Target, a bacterial peroxidase: MVSALQADYRTAPITEPERVMLDYVAQLTCDATRITPQDHARLHEVGFDDQAILQITLIASWFNYINRVADALGVGRD

Starting design, a 72-residue minibinder: SEIEEAFERIVEESKSREEAISKIADKGQEIYLNALLKFAREGSPESLEEARRIAEEAMEAFDNAIIEVLNQ

In silico complex, binder last:
Amino acid sequence: MVSALQADYRTAPITEPERVMLDYVAQLTCDATRITPQDHARLHEVGFDDQAILQITLIASWFNYINRVADALGVGRD
Amino acid sequence: SEIEEAFERIVEESKSREEAISKIADKGQEIYLNALLKFAREGSPESLEEARRIAEEAMEAFDNAIIEVLNQ
């Protein structure tokens, strides 16, 4: 079922709100200091209110939290 | 609970501290990515609240599993 979900995402067209959201998450992951008010305005234009933006940001940040913890505590050394 | 059980299984089955932490991180990433994609696809207030609950549950289970690994 996980494969079917992933296949559904890849084979179905994404909506503009989904694309705008994923672009924001990618930018947040790459360099959060580059997020601007224009990025939030674009999210608003496609229907995300401030509460939705908060949730998106929290989820993306928790993804990065996991990566940092694993890198610091469990990644083996060569 | 299903999330918690997945992390507990990884801790029990892993052969080293490093393997356990790596697999816990991989599972956490999978859960968070799936929650984000579900929200992106549905976009409703109900799906936002569900994605938040899933993410919060996963974060708590992740923290507990890491602590369990480090206490062994």

The site is a mostly helical, largely hydrophobic surface. The binder's second helix lays Leu36, Leu37, Phe39 and Ala40 against a patch that includes target Met21, Leu22, Val25, Phe48 and Ile59, while its Tyr32 meets target Trp62, Phe63 and Ile66. The third helix runs from target Ala52 past Trp62 to Tyr65 and Val69. All structures and binding changes are computational predictions, unconfirmed by measurement.

## Design 1: Arg52Phe

Arg52Phe, in the binder's third helix, leaves predicted binding about the same. Arginine contacts target Gln55, and the phenyl ring also reaches Leu58, Ile59 and Trp62. However, binder Leu36 and Ala40 lose contact with target Met21, which may offset the added packing. The mutation is not kept.

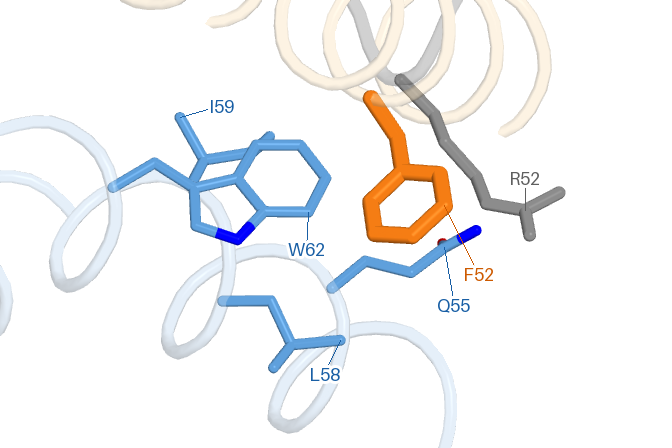
Arg52Phe, with the old side chain in gray, the new one in orange, and target Gln55, Leu58, Ile59 and Trp62 in blue. Throughout, dashed lines are the polar contacts of just the one model drawn; only those that persist from model to model count as bonds in the text.

## Design 2: Glu49Asp

Computed binding holds steady with Glu49Asp in the third helix. The mutation shortens the side chain while preserving its charge, and neither version makes lasting contact with the target. Glutamate stays.

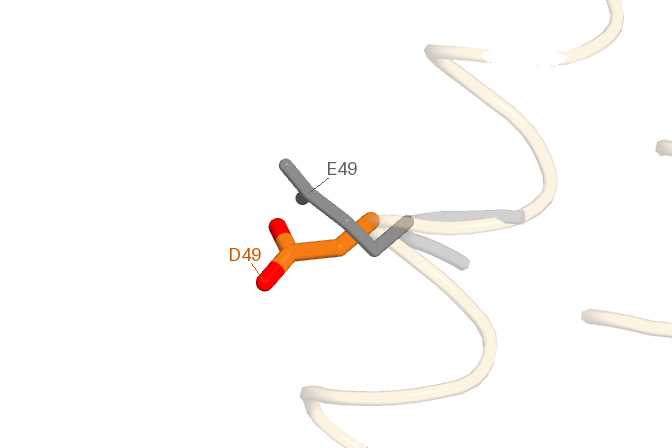
Glu49Asp, with no target residue near enough to show.

## Design 3: Glu42Asn

Glu42Asn, in a binder loop, is expected to have little effect on affinity. Neither residue engages the target consistently, so the lost negative charge probably matters little to the interface. The starting design stands.

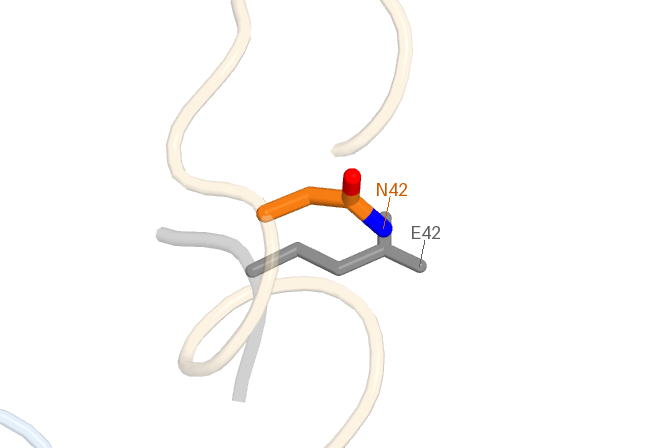
Glu42Asn, with no target residue close by.

## Design 4: Leu48Tyr

With Leu48Tyr in the third helix, the design is predicted to bind about as tightly as before. Tyrosine rests against target Ala52 just as leucine does, finding no new partner for its ring or hydroxyl. Target Gln55 merely trades contact with binder Arg52 for binder Phe39, and the mutation is set aside.

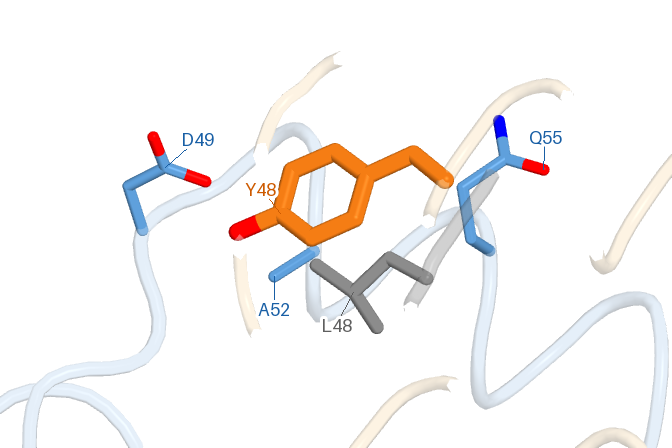
Leu48Tyr beside target Asp49, Ala52 and Gln55.

## Design 5: Leu37Met/Asp63Asn

Leu37Met/Asp63Asn is predicted to weaken binding and is dropped. Originally, Leu37 in the binder's second helix touches target Leu22, and Asp63 in the third hydrogen-bonds to target Tyr65. The mutant cannot be placed reliably on the target, so its contacts are unknown. A more flexible methionine or a neutral, weaker hydrogen-bond acceptor could be responsible, but the effects cannot be separated.

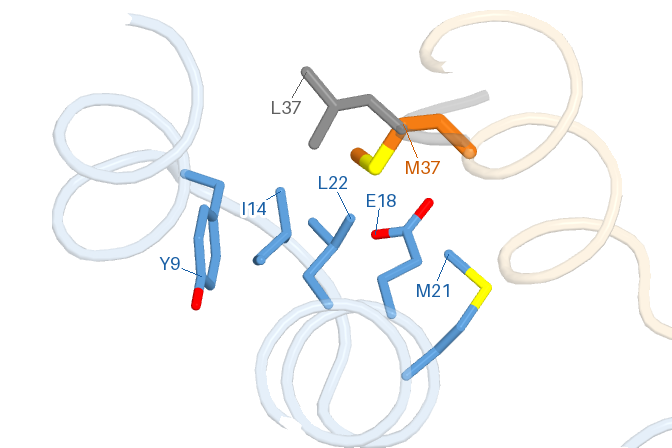
Leu37Met with target Tyr9, Ile14, Glu18, Met21 and Leu22.

## Design 6: Leu37Tyr/Ala40Asp

Computed binding goes down with Leu37Tyr/Ala40Asp, both in the second helix. Beforehand, the leucine meets target Leu22 and the small alanine fits against target Glu18 and Met21. No dependable arrangement emerges for the mutant. Aspartate might repel target Glu18, or tyrosine might crowd the interface; neither mutation is retained.

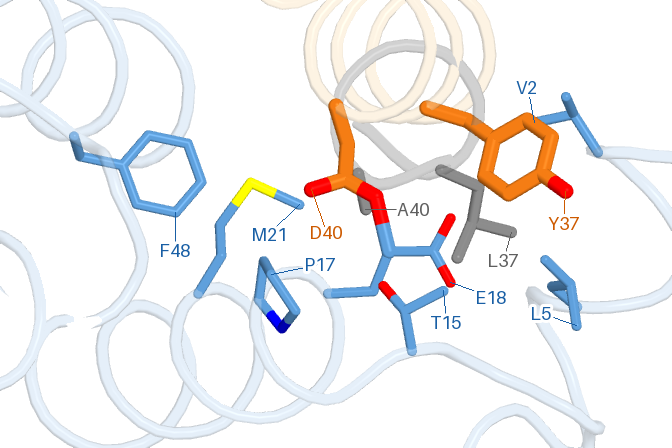
Leu37Tyr/Ala40Asp among target residues including Pro17, Glu18, Met21 and Phe48.

## Design 7: Leu36His

Leu36His, in the second helix, is expected to reduce affinity. Leucine nestles among target Met21, Val25 and Ile59, whereas the histidine design has no clearly defined binding position. Burying a polar ring among these nonpolar side chains is probably costly, and leucine remains.

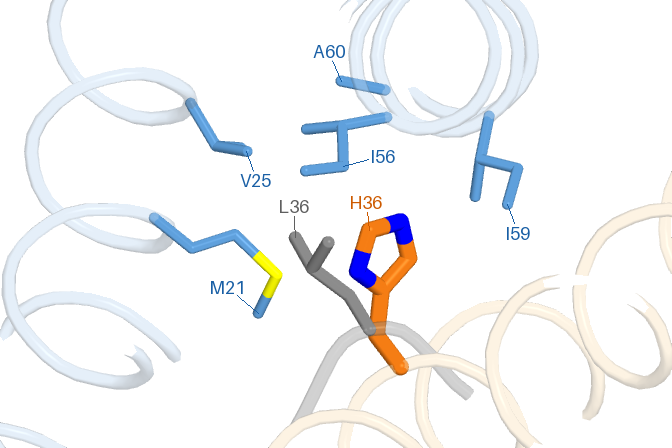
Leu36His with target Met21, Val25, Ile56, Ile59 and Ala60.

## Design 8: Ala51Tyr

Ala51Tyr, in the third helix, makes no appreciable difference to predicted binding. Alanine only grazes target Ile59, and the much larger tyrosine does no more. The extra bulk apparently adds no useful packing and is not adopted.

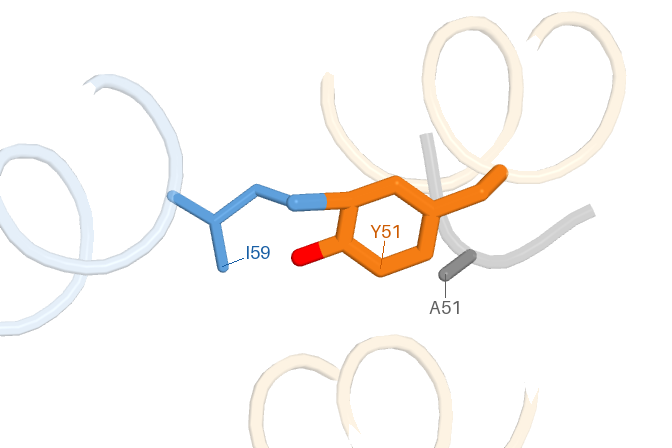
Ala51Tyr near target Ile59.

## Design 9: Met59Phe

Expected affinity is essentially unchanged by Met59Phe in the third helix. Methionine lies against target Trp62, and phenylalanine extends to target Tyr65 as well. An aromatic ring seems compatible with these aromatic neighbours, but the wider contact brings no evident benefit, so methionine stays.

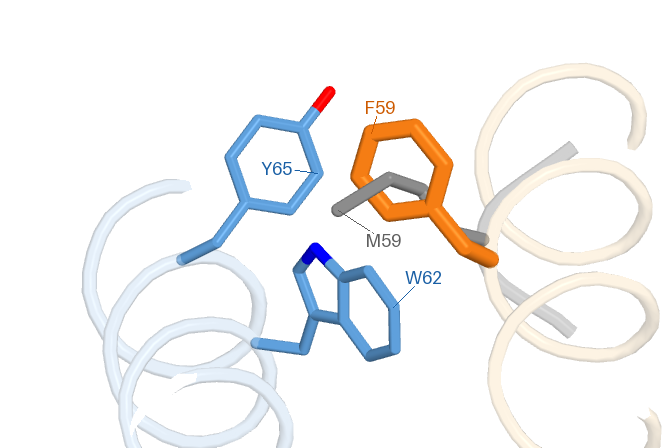
Met59Phe beside target Trp62 and Tyr65.

## Design 10: Leu48Arg

Leu48Arg, in the third helix, is predicted to strengthen binding. The side chain exchanges target Ala52 for target Phe48, a plausible partner because arginine's long stem and flat, charged tip both suit aromatic rings. Elsewhere, binder Phe39, Ala55 and Asp63 gain packing against target Gln55, Ile59 and Tyr65, respectively.

Since tyrosine at this position is neutral, size alone is an unlikely explanation. Reaching target Phe48, or a closer seating of the helices, may matter more. This becomes the best design so far, and subsequent mutations build on it.

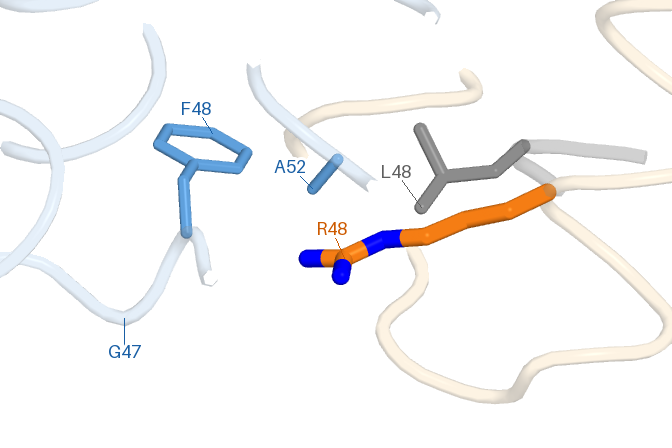
Leu48Arg with target Gly47, Phe48 and Ala52.

## Design 11: Gln29Arg

Gln29Arg, in the second helix, is predicted to bind about as well as the best design so far. Arginine preserves the contact with target Phe63 and the hydrogen bond to Asn67, but loses Met1. Binder Tyr32 gains target Ile59 and binder Ile66 gains target Val69, while binder Leu37 loses target Glu18. These shifts appear to balance, and glutamine is retained.

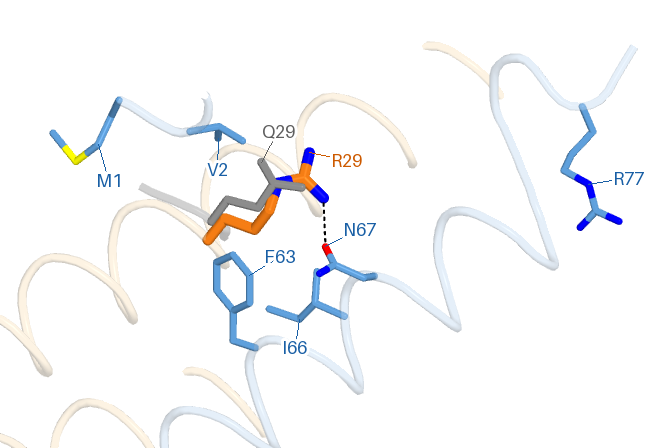
Gln29Arg with target residues including Met1, Phe63, Ile66 and Asn67.

## Design 12: Phe62Tyr/Asp63Arg

The third-helix pair Phe62Tyr/Asp63Arg is predicted to diminish binding. Tyrosine keeps phenylalanine's contacts with target Tyr65, Ile66 and Val69 and adds a hydrogen bond to the backbone of target Ile66. Arginine, however, gives up aspartate's hydrogen bond and packing with target Tyr65. That loss is a plausible cause, although a penalty for burying the new hydroxyl cannot be excluded. Both mutations are discarded.

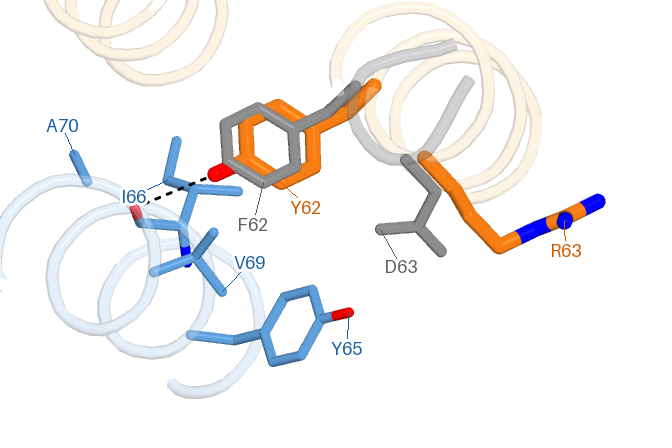
Phe62Tyr/Asp63Arg with target Tyr65, Ile66, Val69 and Ala70.

## Design 13: Met59Gly

Computed binding hardly moves with Met59Gly. Removing this third-helix side chain eliminates its current contacts with target Trp62 and Tyr65, and binder Asp63 also loses its packing against that tyrosine. The contacts do not explain this tolerance, particularly as glycine tends to destabilize helices. The mutation is not carried forward.

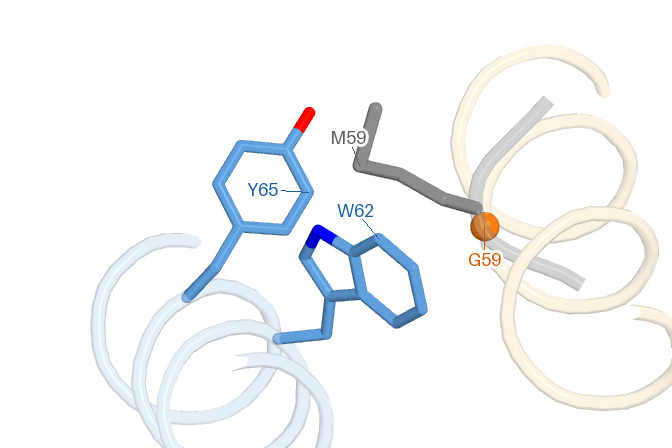
Met59Gly beside target Trp62 and Tyr65.

## Design 14: Glu18Leu/Arg48Ser

The Glu18Leu/Arg48Ser design is predicted to bind more weakly and is set aside. Before mutation, Glu18 in the binder's second helix only brushes target Val75, while Arg48 in the third leans on target Phe48. The new complex is too uncertain to interpret. Serine is probably too short to reach that ring, but the leucine could also contribute.

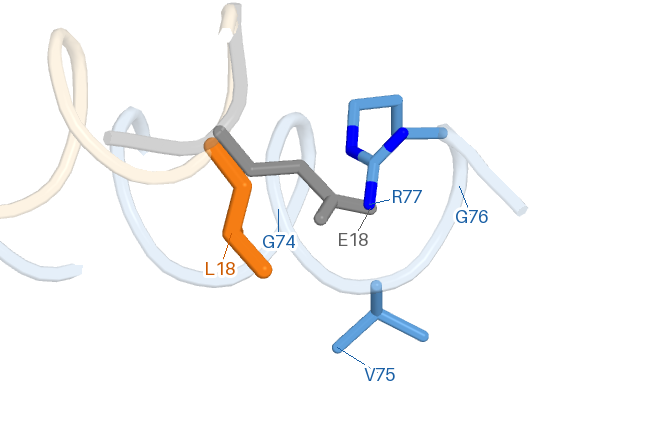
Glu18Leu near target Gly74, Val75, Gly76 and Arg77.

## Design 15: Glu56Leu

Glu56Leu, in the third helix, is expected to leave affinity much as it is. Glutamate lies along target Trp62, whereas leucine, though more hydrophobic, scarcely reaches it. Binder Leu37 also loses target Glu18. Neither contact seems decisive, and glutamate stays.

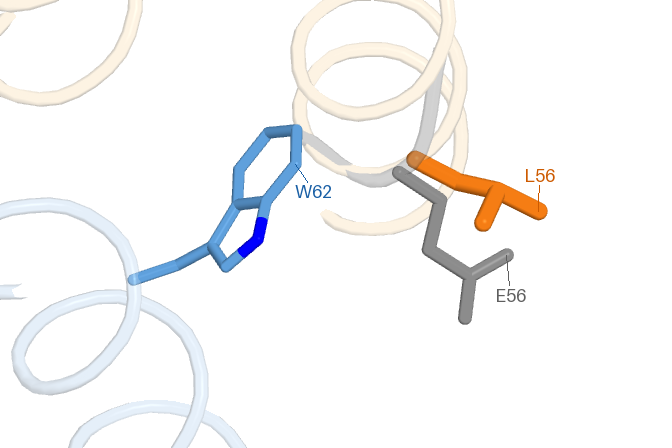
Glu56Leu beside target Trp62.

## Design 16: Ser22Gly

Predicted binding stays level with Ser22Gly in the second helix. Serine makes only glancing contact with target Arg77, and glycine has no persistent partner, so there is apparently little to lose. The best design so far is unchanged.

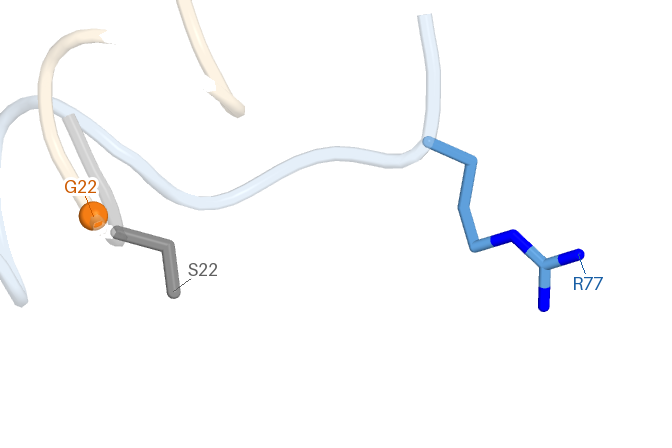
Ser22Gly near target Arg77.

## Design 17: Glu18Arg/Tyr32Met

Glu18Arg/Tyr32Met, both in the second helix, is predicted to boost binding greatly. Where glutamate only skims target Val75, arginine hydrogen-bonds to the backbone of target Asp78. Methionine retains tyrosine's contacts with target Trp62, Phe63 and Ile66 and adds Ile59.

Nearby, binder Gln29 moves its hydrogen bond from target Asn67 to the backbone of target Phe63 and gains contact with target Ile66. Binder Leu36 reaches target Ala60, while binder Phe39 loses target Phe48.

Flexible methionine may fit the hydrophobic surface better than a rigid ring, and the reversed charge may suit the target's acidic end residue. Neither mutation is tested alone, so the credit cannot be divided. Both join Leu48Arg in the best design so far.

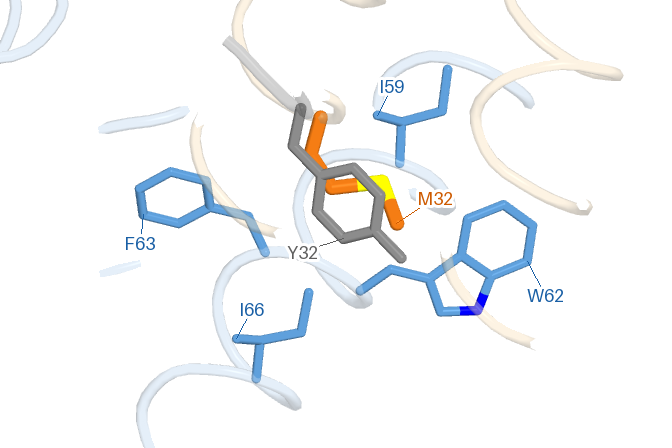
Tyr32Met with target Ile59, Trp62, Phe63 and Ile66.

## Design 18: Asp26Pro

Asp26Pro, in the second helix, produces no clear change in computed binding. Neither residue stays in contact with the target, although binder Gln29 loses its hydrogen bond to the backbone of target Phe63. Proline's tendency to distort helices could account for that loss, and the mutation is not kept.

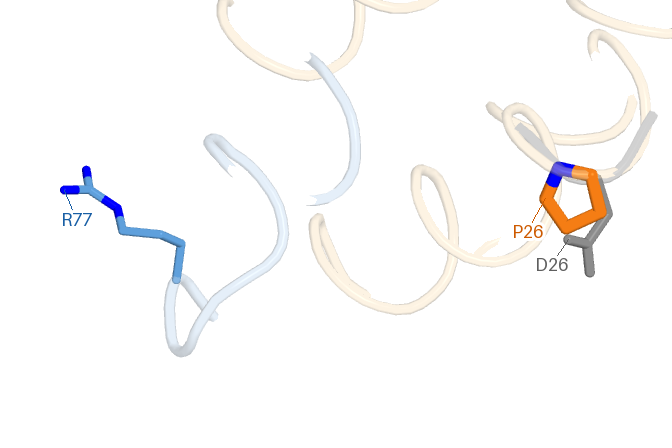
Asp26Pro near target Arg77.

## Design 19: Met59Leu

Met59Leu, in the third helix, is expected to enhance affinity and is kept. Methionine at this stage touches target Trp62, Tyr65 and Ile66. Leucine keeps only the aromatic partners, while binder Phe39 regains target Phe48. Because phenylalanine and glycine are both neutral here in earlier designs, the amount of contact does not explain the gain. Leucine's shape may help the helices settle in the presence of binder Met32, but this is tentative.

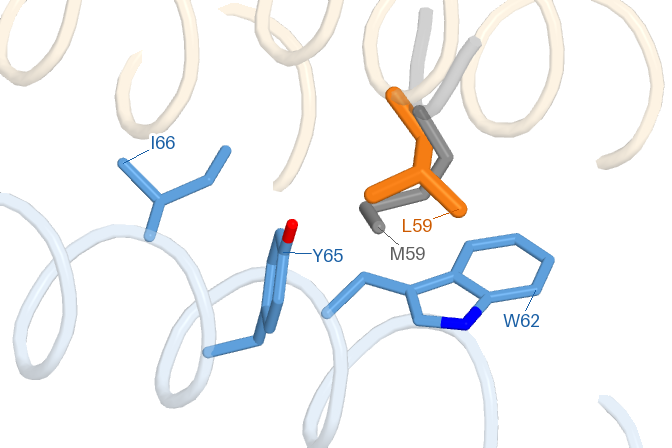
Met59Leu with target Trp62, Tyr65 and Ile66.

## The resulting design

The best design overall carries Glu18Arg/Tyr32Met/Leu48Arg/Met59Leu. It is predicted to bind far more tightly than the starting design, and its interface is modelled with confidence.

Final sequence: SEIEEAFERIVEESKSRREAISKIADKGQEIMLNALLKFAREGSPESREEARRIAEEALEAFDNAIIEVLNQ

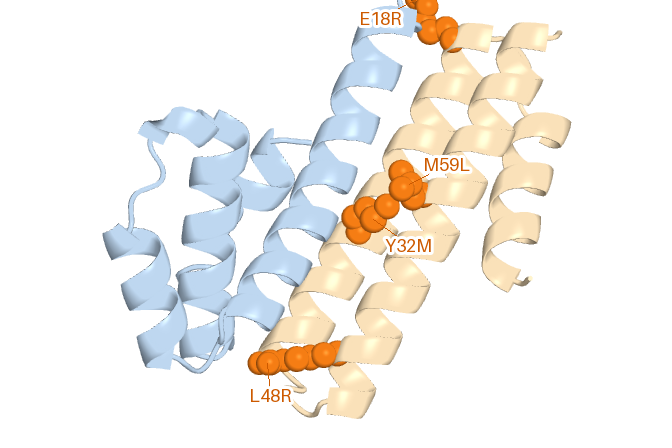
The final complex, with the target in pale blue, the binder in pale orange and the mutated side chains as orange spheres.

## What the target wants from a binder

The predictions favor a nonpolar centre on the binder's second helix. Flexible Met32 lies against target Ile59, Trp62, Phe63 and Ile66, and aliphatic Leu36 fills the patch around target Met21 and Val25. Binder Ile21, Leu37, Phe39 and a small Ala40 extend this surface. On the third helix, they favor leucine at position 59, beside target Trp62 and Tyr65, and retaining aromatic Phe62 together with Asp63, which hydrogen-bonds to target Tyr65.

At the edges, the predictions favor arginine at binder position 48, against target Phe48. Binder Arg18 is supported only in combination with Met32, and its hydrogen bond is not among the final contacts, where binder Ser16 engages target Asp78.

The predictions argue against polar histidine at binder position 36 and, less specifically because the mutations come in pairs, against disturbing binder Leu37, Ala40 or Asp63 or shortening Arg48. The mutations tried at peripheral binder positions 22, 26, 42 and 49 offer no computed gain, nor do aromatic rings at 48, 51, 52 and 59, even where they touch more of the target.